# Design review: a nanobody against a Mycobacteriaceae oxidoreductase

Target oxidoreductase: MLDEFDLARLGELPQIEITTPQSHGSPVQRGPSVRTVLDAAGAADIRSVRIEGSDPAQTLTAAELTDRVVLSFTKRDTVKLAAADLDRDRWVRDVQTVVVNP

Starting nanobody (VHH): QVQLQESGGGLVQAGGSLRLSCAASGGDISRYTMGWFRQAPGKEREFVAASLGRGLILYYADSVRGRFTISRDNAKNTVYLEMNSLKPEDTAVYYCAAPPYGGGISSRPSDYAFWGQGTQVTVSS

Folding the sequences together gives this model.
């Protein structure tokens, strides 16, 4: 589970909404895109990122990191990696760390 | 103004491990990007690792990936560098650093405003 300060940092960024028919719960995901998070952090020359949380870590290439790959807020005050173009088995619940160019 | 002090350096055999600490005062590190750099004799200061947030974003130099881990203890206002599988090439003075408030992750020493005095790590073959 992310620290409340990091969660608040994500909440202060521009939010987008996407529809994901593959989700078990709400088909709507809302939060900052991973691109937005990394741009705000000053990360440059992103070739890939590893997203770590409670599910197995997922490494996404720059091509997979579209503007619609989000860290979606949940009702349990966590964020999950979600996108319509990612199979659900590549989603990551309770994200804690984004490792740039792993 | 943030003041940084490294500790935990020493002599270790190749393959060994060390944990460096960087204690901060005069500022809350959870609001700063925190980085580790090192300088071997006769070489320029080089980037090792950086952390933004309370552990949200991590970035490592290629030479240390898989061996070193940056972490924070915000209650102690302290940043750590856990170094495993140490090599003689890791021998250097290790510095903790932060950019000006609001600064992001950078591998360039010139982007960092606050520096510790350094701690020596020596890895014997």
């Amino acid at each position: 589970m992310l620290d409340e300060f990091d969660l608040a940092r994500l909440g202060e960024l521009p939010q987008i909404e996407i529809t994901t028919p593959q989700s078990h719960g709400s088909p709507v995901q809302r939060g900052p895109s991973v691109r937005t998070v990394l741009d705000a952090a000053g990360a440059a020359d992103i070739r890939s990122v590893r997203i770590e949380g409670s599910d197995p870590a997922q490494t996404l290439t720059a091509a997979e990191l579209t503007d619609r790959v989000v860290l979606s807020f949940t009702k349990r005050d966590t964020v999950k990696l979600a996108a319509a173009d990612l199979d659900r088995d590549r989603w990551v619940r309770d994200v804690q760390t984004v490792v740039v160019n792993p | 103004q943030v003041q940084l002090q490294e500790s935990g350096g020493g002599l270790v055999q190749a393959g060994g491990s060390l944990r460096l600490s960087c204690a901060a005062s005069g500022g809350d590190i959870s609001r700063y990007t925190m980085g580790w750099f090192r300088q071997a004799p006769g070489k320029e200061r080089e980037f090792v690792a950086a952390s933004l947030g309370r552990g949200l974003i991590l970035y490592y130099a290629d030479s240390v990936r898989g061996r070193f881990t940056i972490s924070r203890d915000n209650a102690k206002n302290t940043v750590y560098l856990e170094m495993n599988s140490l090599k003689p090439e890791d021998t250097a003075v290790y510095y903790c650093a932060a950019p000006p408030y609001g600064g992001g992750i950078s591998s360039r020493p010139s982007d960092y405003a606050f520096w510790g005095q350094g701690t020596q790590v020596t890895v014997s073959s």

The site combines an exposed strand edge (Gln96 to Val100), an N-terminal stretch (Leu2 to Leu10), and a helix and loop around Ala41. The binder's CDR2 pairs its backbone with the strand and reaches both other regions, while CDR3 meets Ala41.

Structures and binding outcomes here all come from computation, not experiment. Each design is compared with the reference, the best so far, which is initially the starting nanobody. Numbering is sequential along each chain.

## CDR2 at the N-terminal stretch and strand edge

With binder arginine 54 swapped to valine, the design is predicted to bind far worse. Arg54 forms a salt bridge with target Asp3 and rests against Phe5. Valine keeps the backbone hydrogen bond to Asp6 but loses both the bridge and the Phe5 contact, suggesting that reach and charge matter here.

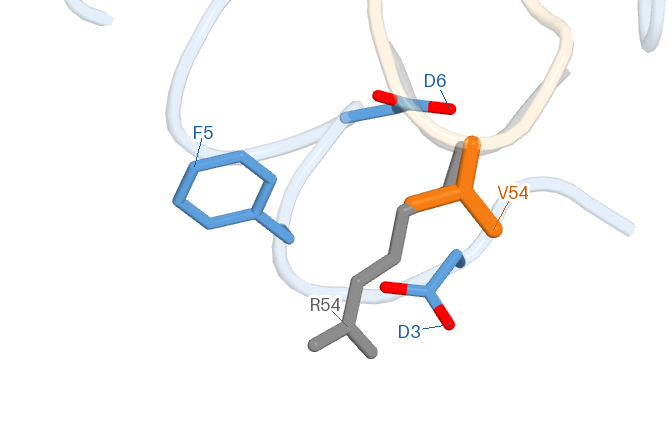
Arginine 54 to valine, with the old side chain gray, the new one orange, and target Asp3, Phe5 and Asp6 blue. Throughout, dashed lines are the polar contacts of just the one model drawn; the description keeps to bonds found in a majority of the models.

Relative to the reference, leucine 56 to lysine seems to disfavor the modelled complex. Leu56 lies against target Leu2, Asp6 and Leu10. Lysine turns toward Glu4, Phe5 and Gln96, and binder Arg54 switches its salt bridge to target Glu4. A charged tip probably suits the leucine patch poorly.

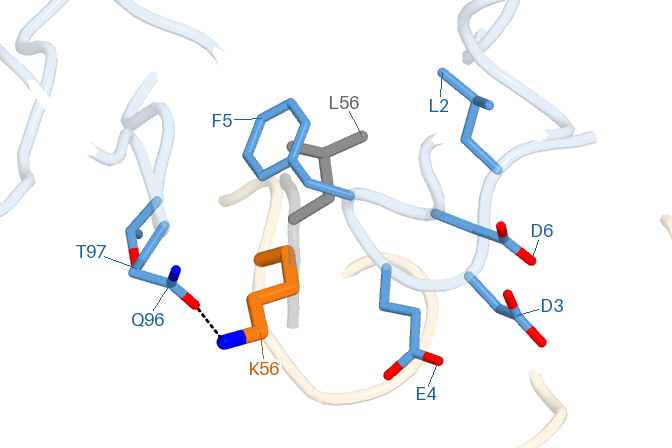
Leucine 56 to lysine, near target Leu2, Glu4, Phe5 and Gln96.

Leucine 58 to isoleucine moves predicted binding downward. Both residues touch target Thr97 and Val99 and pair backbones with Val98 and Val100. However, binder Leu52 loses target Arg9 and Ala41, so branching next to the backbone may shift the loop.

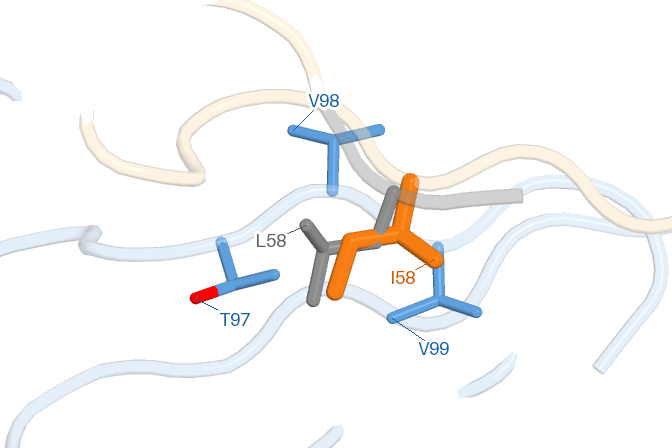
Leucine 58 to isoleucine, beside target Thr97, Val98 and Val99.

## CDR3 and the flanks of CDR2

As for tyrosine 101 to arginine in CDR3, the design is predicted to bind better and becomes the reference. Neither side chain makes a lasting contact with the target, so the contacts do not explain the gain.

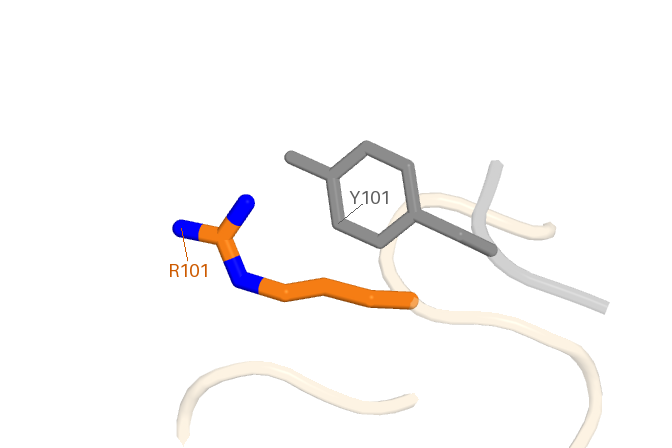
Tyrosine 101 to arginine, with no target residue close enough to draw.

Against this reference, tyrosine 59 to histidine is expected to disfavor binding. Tyr59 touches target Val100 and hydrogen-bonds to the Ala44 backbone. Histidine keeps only the Val100 contact, probably because it cannot reach as far as the tyrosine hydroxyl.

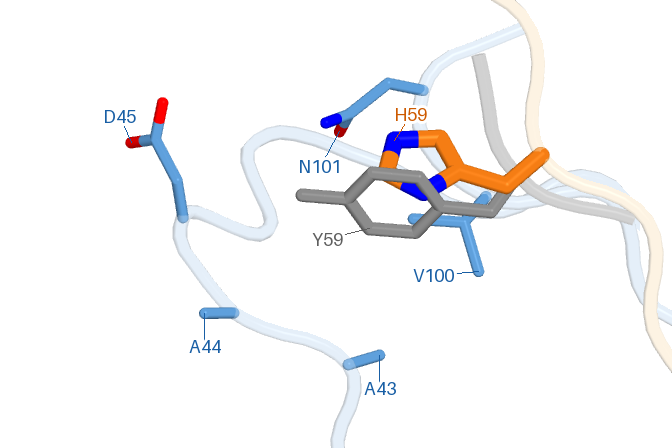
Tyrosine 59 to histidine, near target Ala43, Ala44 and Val100.

Together, leucine 52 to phenylalanine and arginine 54 to histidine move predicted binding upward, and both enter the reference. Phe52 meets target Arg9 and Ala41, as leucine does. His54 keeps the Phe5 contact but replaces the Asp3 salt bridge with a hydrogen bond. This design alone cannot assign the credit.

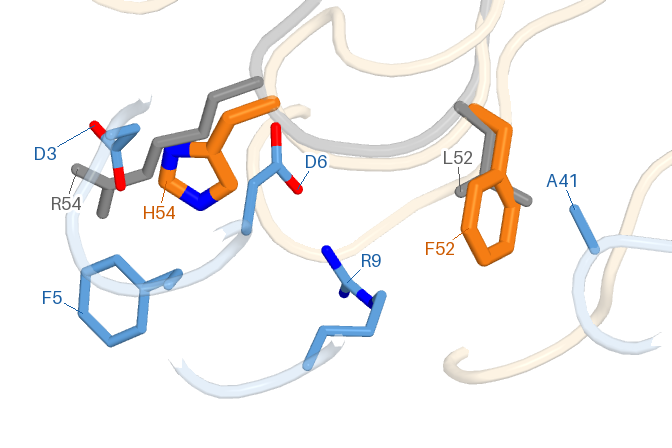
Leucine 52 to phenylalanine and arginine 54 to histidine, with target Asp3, Phe5, Arg9 and Ala41.

With isoleucine 57 to phenylalanine, predicted binding ends up far worse. Ile57 sits against Val37 and Leu38 on the target helix. The variant cannot be placed reliably, so its contacts are unknown; the ring may be too bulky for this space.

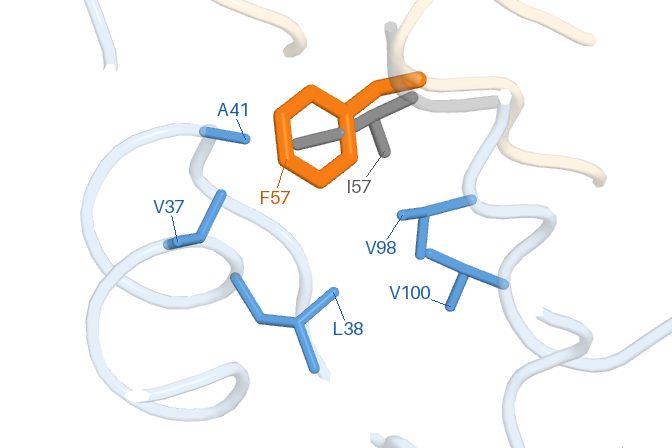
Isoleucine 57 to phenylalanine, near target Val37, Leu38 and Val98.

Glycine 53 to arginine with tyrosine 59 to proline seems to strongly disfavor the computed complex. In the reference, Gly53 grazes target Asp6 and Arg9, while Tyr59 meets Ala43, Ala44 and Val100. The new arrangement is uncertain. Arginine could crowd the turn, and proline removes both the ring and a backbone hydrogen-bond donor.

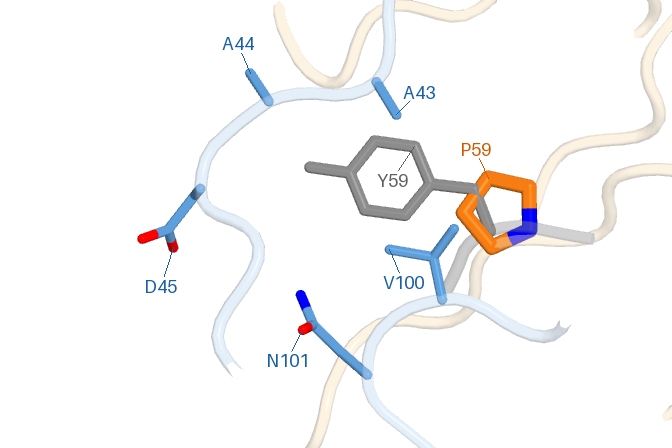
Tyrosine 59 to proline, near target Ala43, Ala44 and Val100.

## The CDR2 turn and the target's N-terminal helix

Glycine 53 to lysine with glycine 55 to asparagine sends predicted binding sharply downward. Both glycines skim target Asp6, and Gly55 also approaches Gln96 and Thr97. No dependable structure emerges for the variant. The turn may need glycine's small size or flexibility at either position.

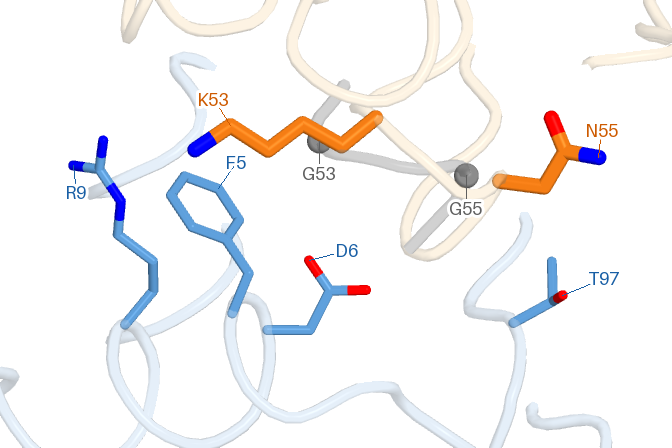
Glycine 53 to lysine and glycine 55 to asparagine, with target Asp6, Arg9 and Thr97.

For histidine 54 to arginine, predicted binding ends up better, and the design becomes the reference. The salt bridge to target Asp3 returns, plausibly explaining the gain. The earlier paired improvement therefore points to binder Phe52, whose broader ring may cover target Arg9 and Ala41 more fully.

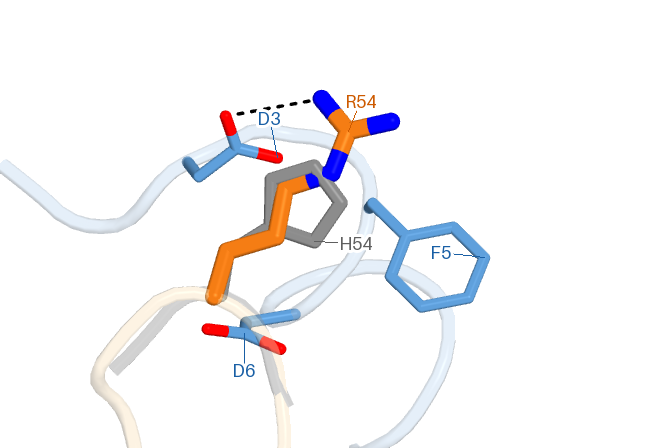
Histidine 54 to arginine, beside target Asp3, Phe5 and Asp6.

Relative to that reference, leucine 56 to valine is predicted to strongly disfavor binding. Valine still touches target Leu2 and Asp6 and pairs with Val98, but the backbone hydrogen bond to Asp6 disappears. Being nonpolar is apparently not enough; the shorter side chain may underfill the space.

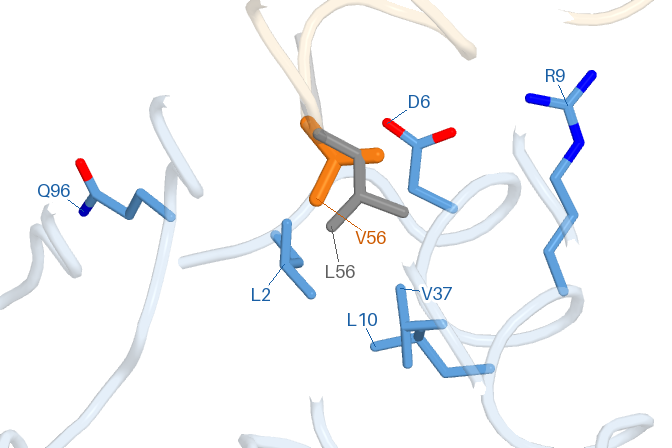
Leucine 56 to valine, near target Leu2, Asp6 and Leu10.

Arginine 54 to lysine takes computed binding downward. Lysine retains the salt bridge to target Asp3 and the Phe5 contact, yet binder Leu56 loses its hydrogen bond to target Asp6. Arginine's flat guanidinium group may position the turn in a way that charge alone cannot.

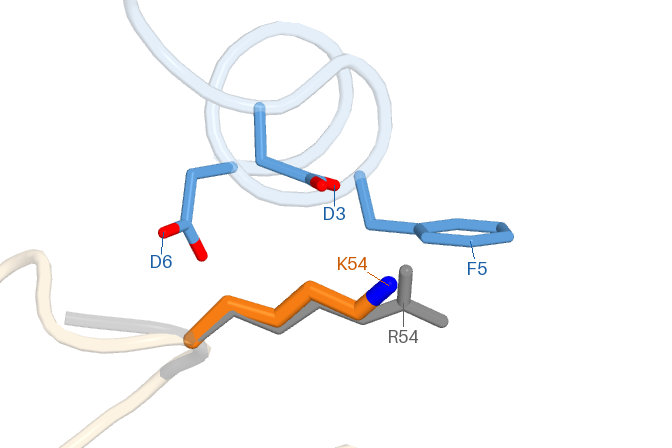
Arginine 54 to lysine, beside target Asp3, Phe5 and Asp6.

With phenylalanine 52 to leucine and leucine 56 to arginine, the design is expected to bind far worse. Position 52 loses target Arg9, and Arg56 leaves Leu2 and Asp6 for Phe5 and Gln96. Binder Arg54 again trades target Asp3 for Glu4. The resemblance to Lys56 suggests that positive charge here rearranges the interface, though losing Phe52 probably contributes.

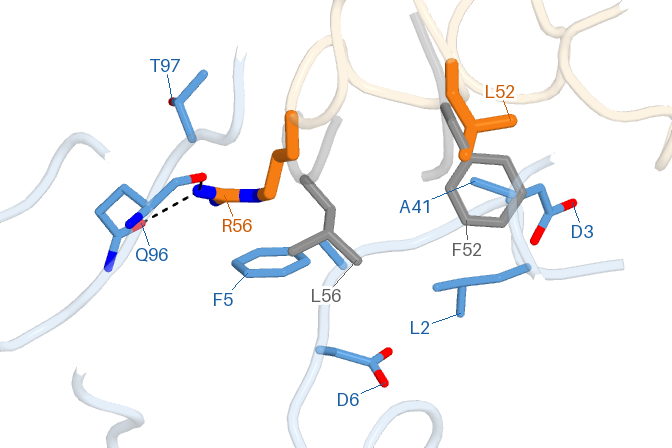
Phenylalanine 52 to leucine and leucine 56 to arginine, with target Leu2, Phe5, Ala41 and Gln96.

## The strand pairing and its surroundings

Glycine 53 to asparagine with leucine 58 to valine appears to strongly disfavor the modelled complex. Asn53 leans on target Arg9, and Val58 keeps leucine's strand contacts, but binder Arg54 and Leu56 lose their backbone hydrogen bonds to target Asp6. Either swap could displace the turn.

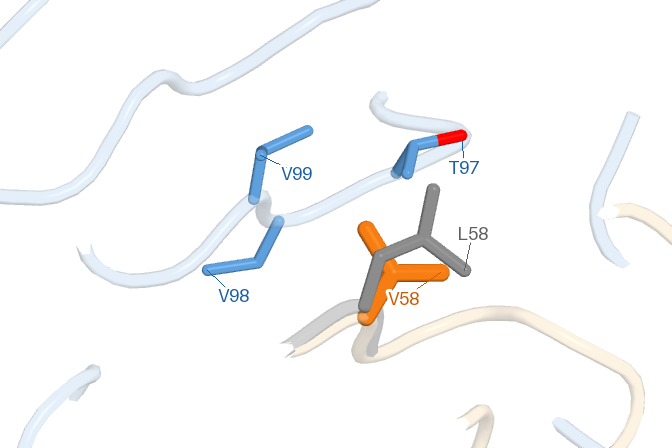
Leucine 58 to valine, beside target Thr97, Val98 and Val99.

Glycine 53 to arginine with tyrosine 59 to phenylalanine drives predicted binding steeply downward. Arg53 reaches target Phe5 but brings its positive charge close to Arg9. Phe59, lacking the hydroxyl, keeps Val100 and loses Ala43 and Ala44. Repulsion and the missing hydrogen bond are both plausible causes.

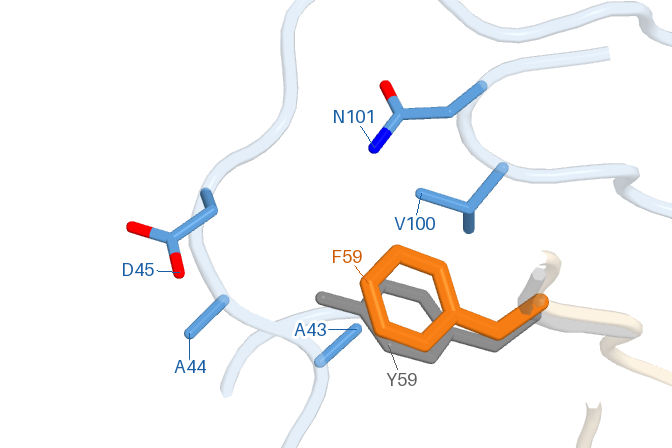
Tyrosine 59 to phenylalanine, near target Ala43, Ala44 and Val100.

As for arginine 31 to leucine with leucine 56 to phenylalanine, predicted binding is about the same, and the reference stays. In CDR1, position 31 loses only a marginal contact with target Phe5. Phe56 gives up Asp6 but lies against Leu2, Leu10, Gln96 and Val98, so added nonpolar contact may offset the loss.

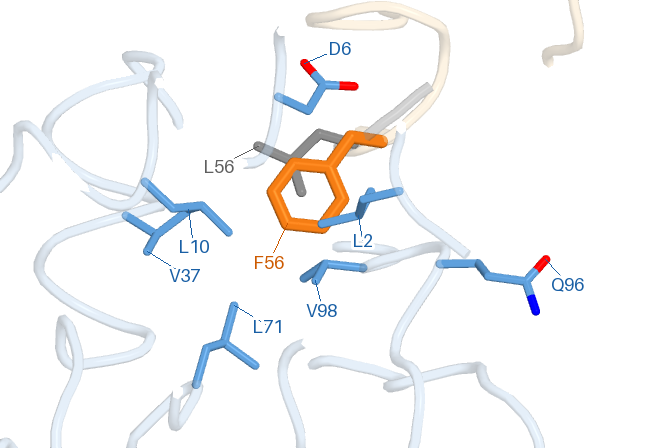
Leucine 56 to phenylalanine, among target Leu2, Leu10, Gln96 and Val98.

Leucine 58 to valine with isoleucine 105 to glutamine is predicted to strongly disfavor the complex. Val58 keeps the strand contacts. In CDR3, Gln105 shifts the backbone pairing from target Ala41 to Gly42 and hydrogen-bonds to Ala44. Binder Arg54 loses target Asp3 and approaches the like-charged Arg9, a likely cost that cannot be assigned to either swap alone.

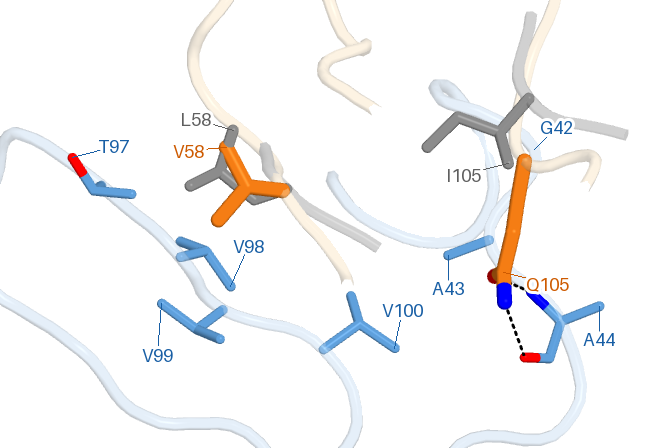
Leucine 58 to valine and isoleucine 105 to glutamine, with target Gly42, Ala44, Thr97 and Val99.

## The whole interface

The best design carries leucine 52 to phenylalanine and tyrosine 101 to arginine. Its modelled interface is confident, and it is predicted to bind far better than the start.

Final nanobody: QVQLQESGGGLVQAGGSLRLSCAASGGDISRYTMGWFRQAPGKEREFVAASFGRGLILYYADSVRGRFTISRDNAKNTVYLEMNSLKPEDTAVYYCAAPPRGGGISSRPSDYAFWGQGTQVTVSS

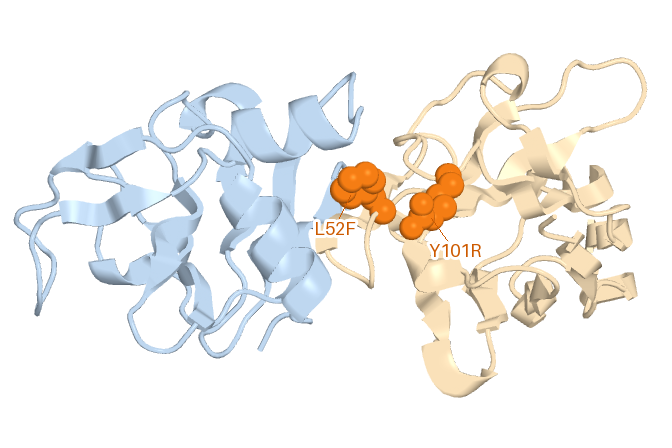
The final complex, with the target pale blue, the binder pale orange, and the changed side chains Phe52 and Arg101 as orange spheres.

The predictions favor a binder whose backbone at 56, 58 and 60 pairs with target Val98 and Val100. Around that pairing, they favor arginine at 54 for target Asp3 and Phe5, phenylalanine at 52 for Arg9 and Ala41, and tyrosine at 59 for the Ala44 backbone. Binder position 56 suits a sizeable nonpolar residue, leucine or possibly phenylalanine, alongside isoleucine at 57 and leucine at 58. Arg101 is favored without an evident contact.

They disfavor positive charge or a short side chain at 56, a bulky ring at 57, and branching next to the backbone at 58. Binder Gly53 and Gly55 are safest retained, although the evidence for them comes only from paired swaps.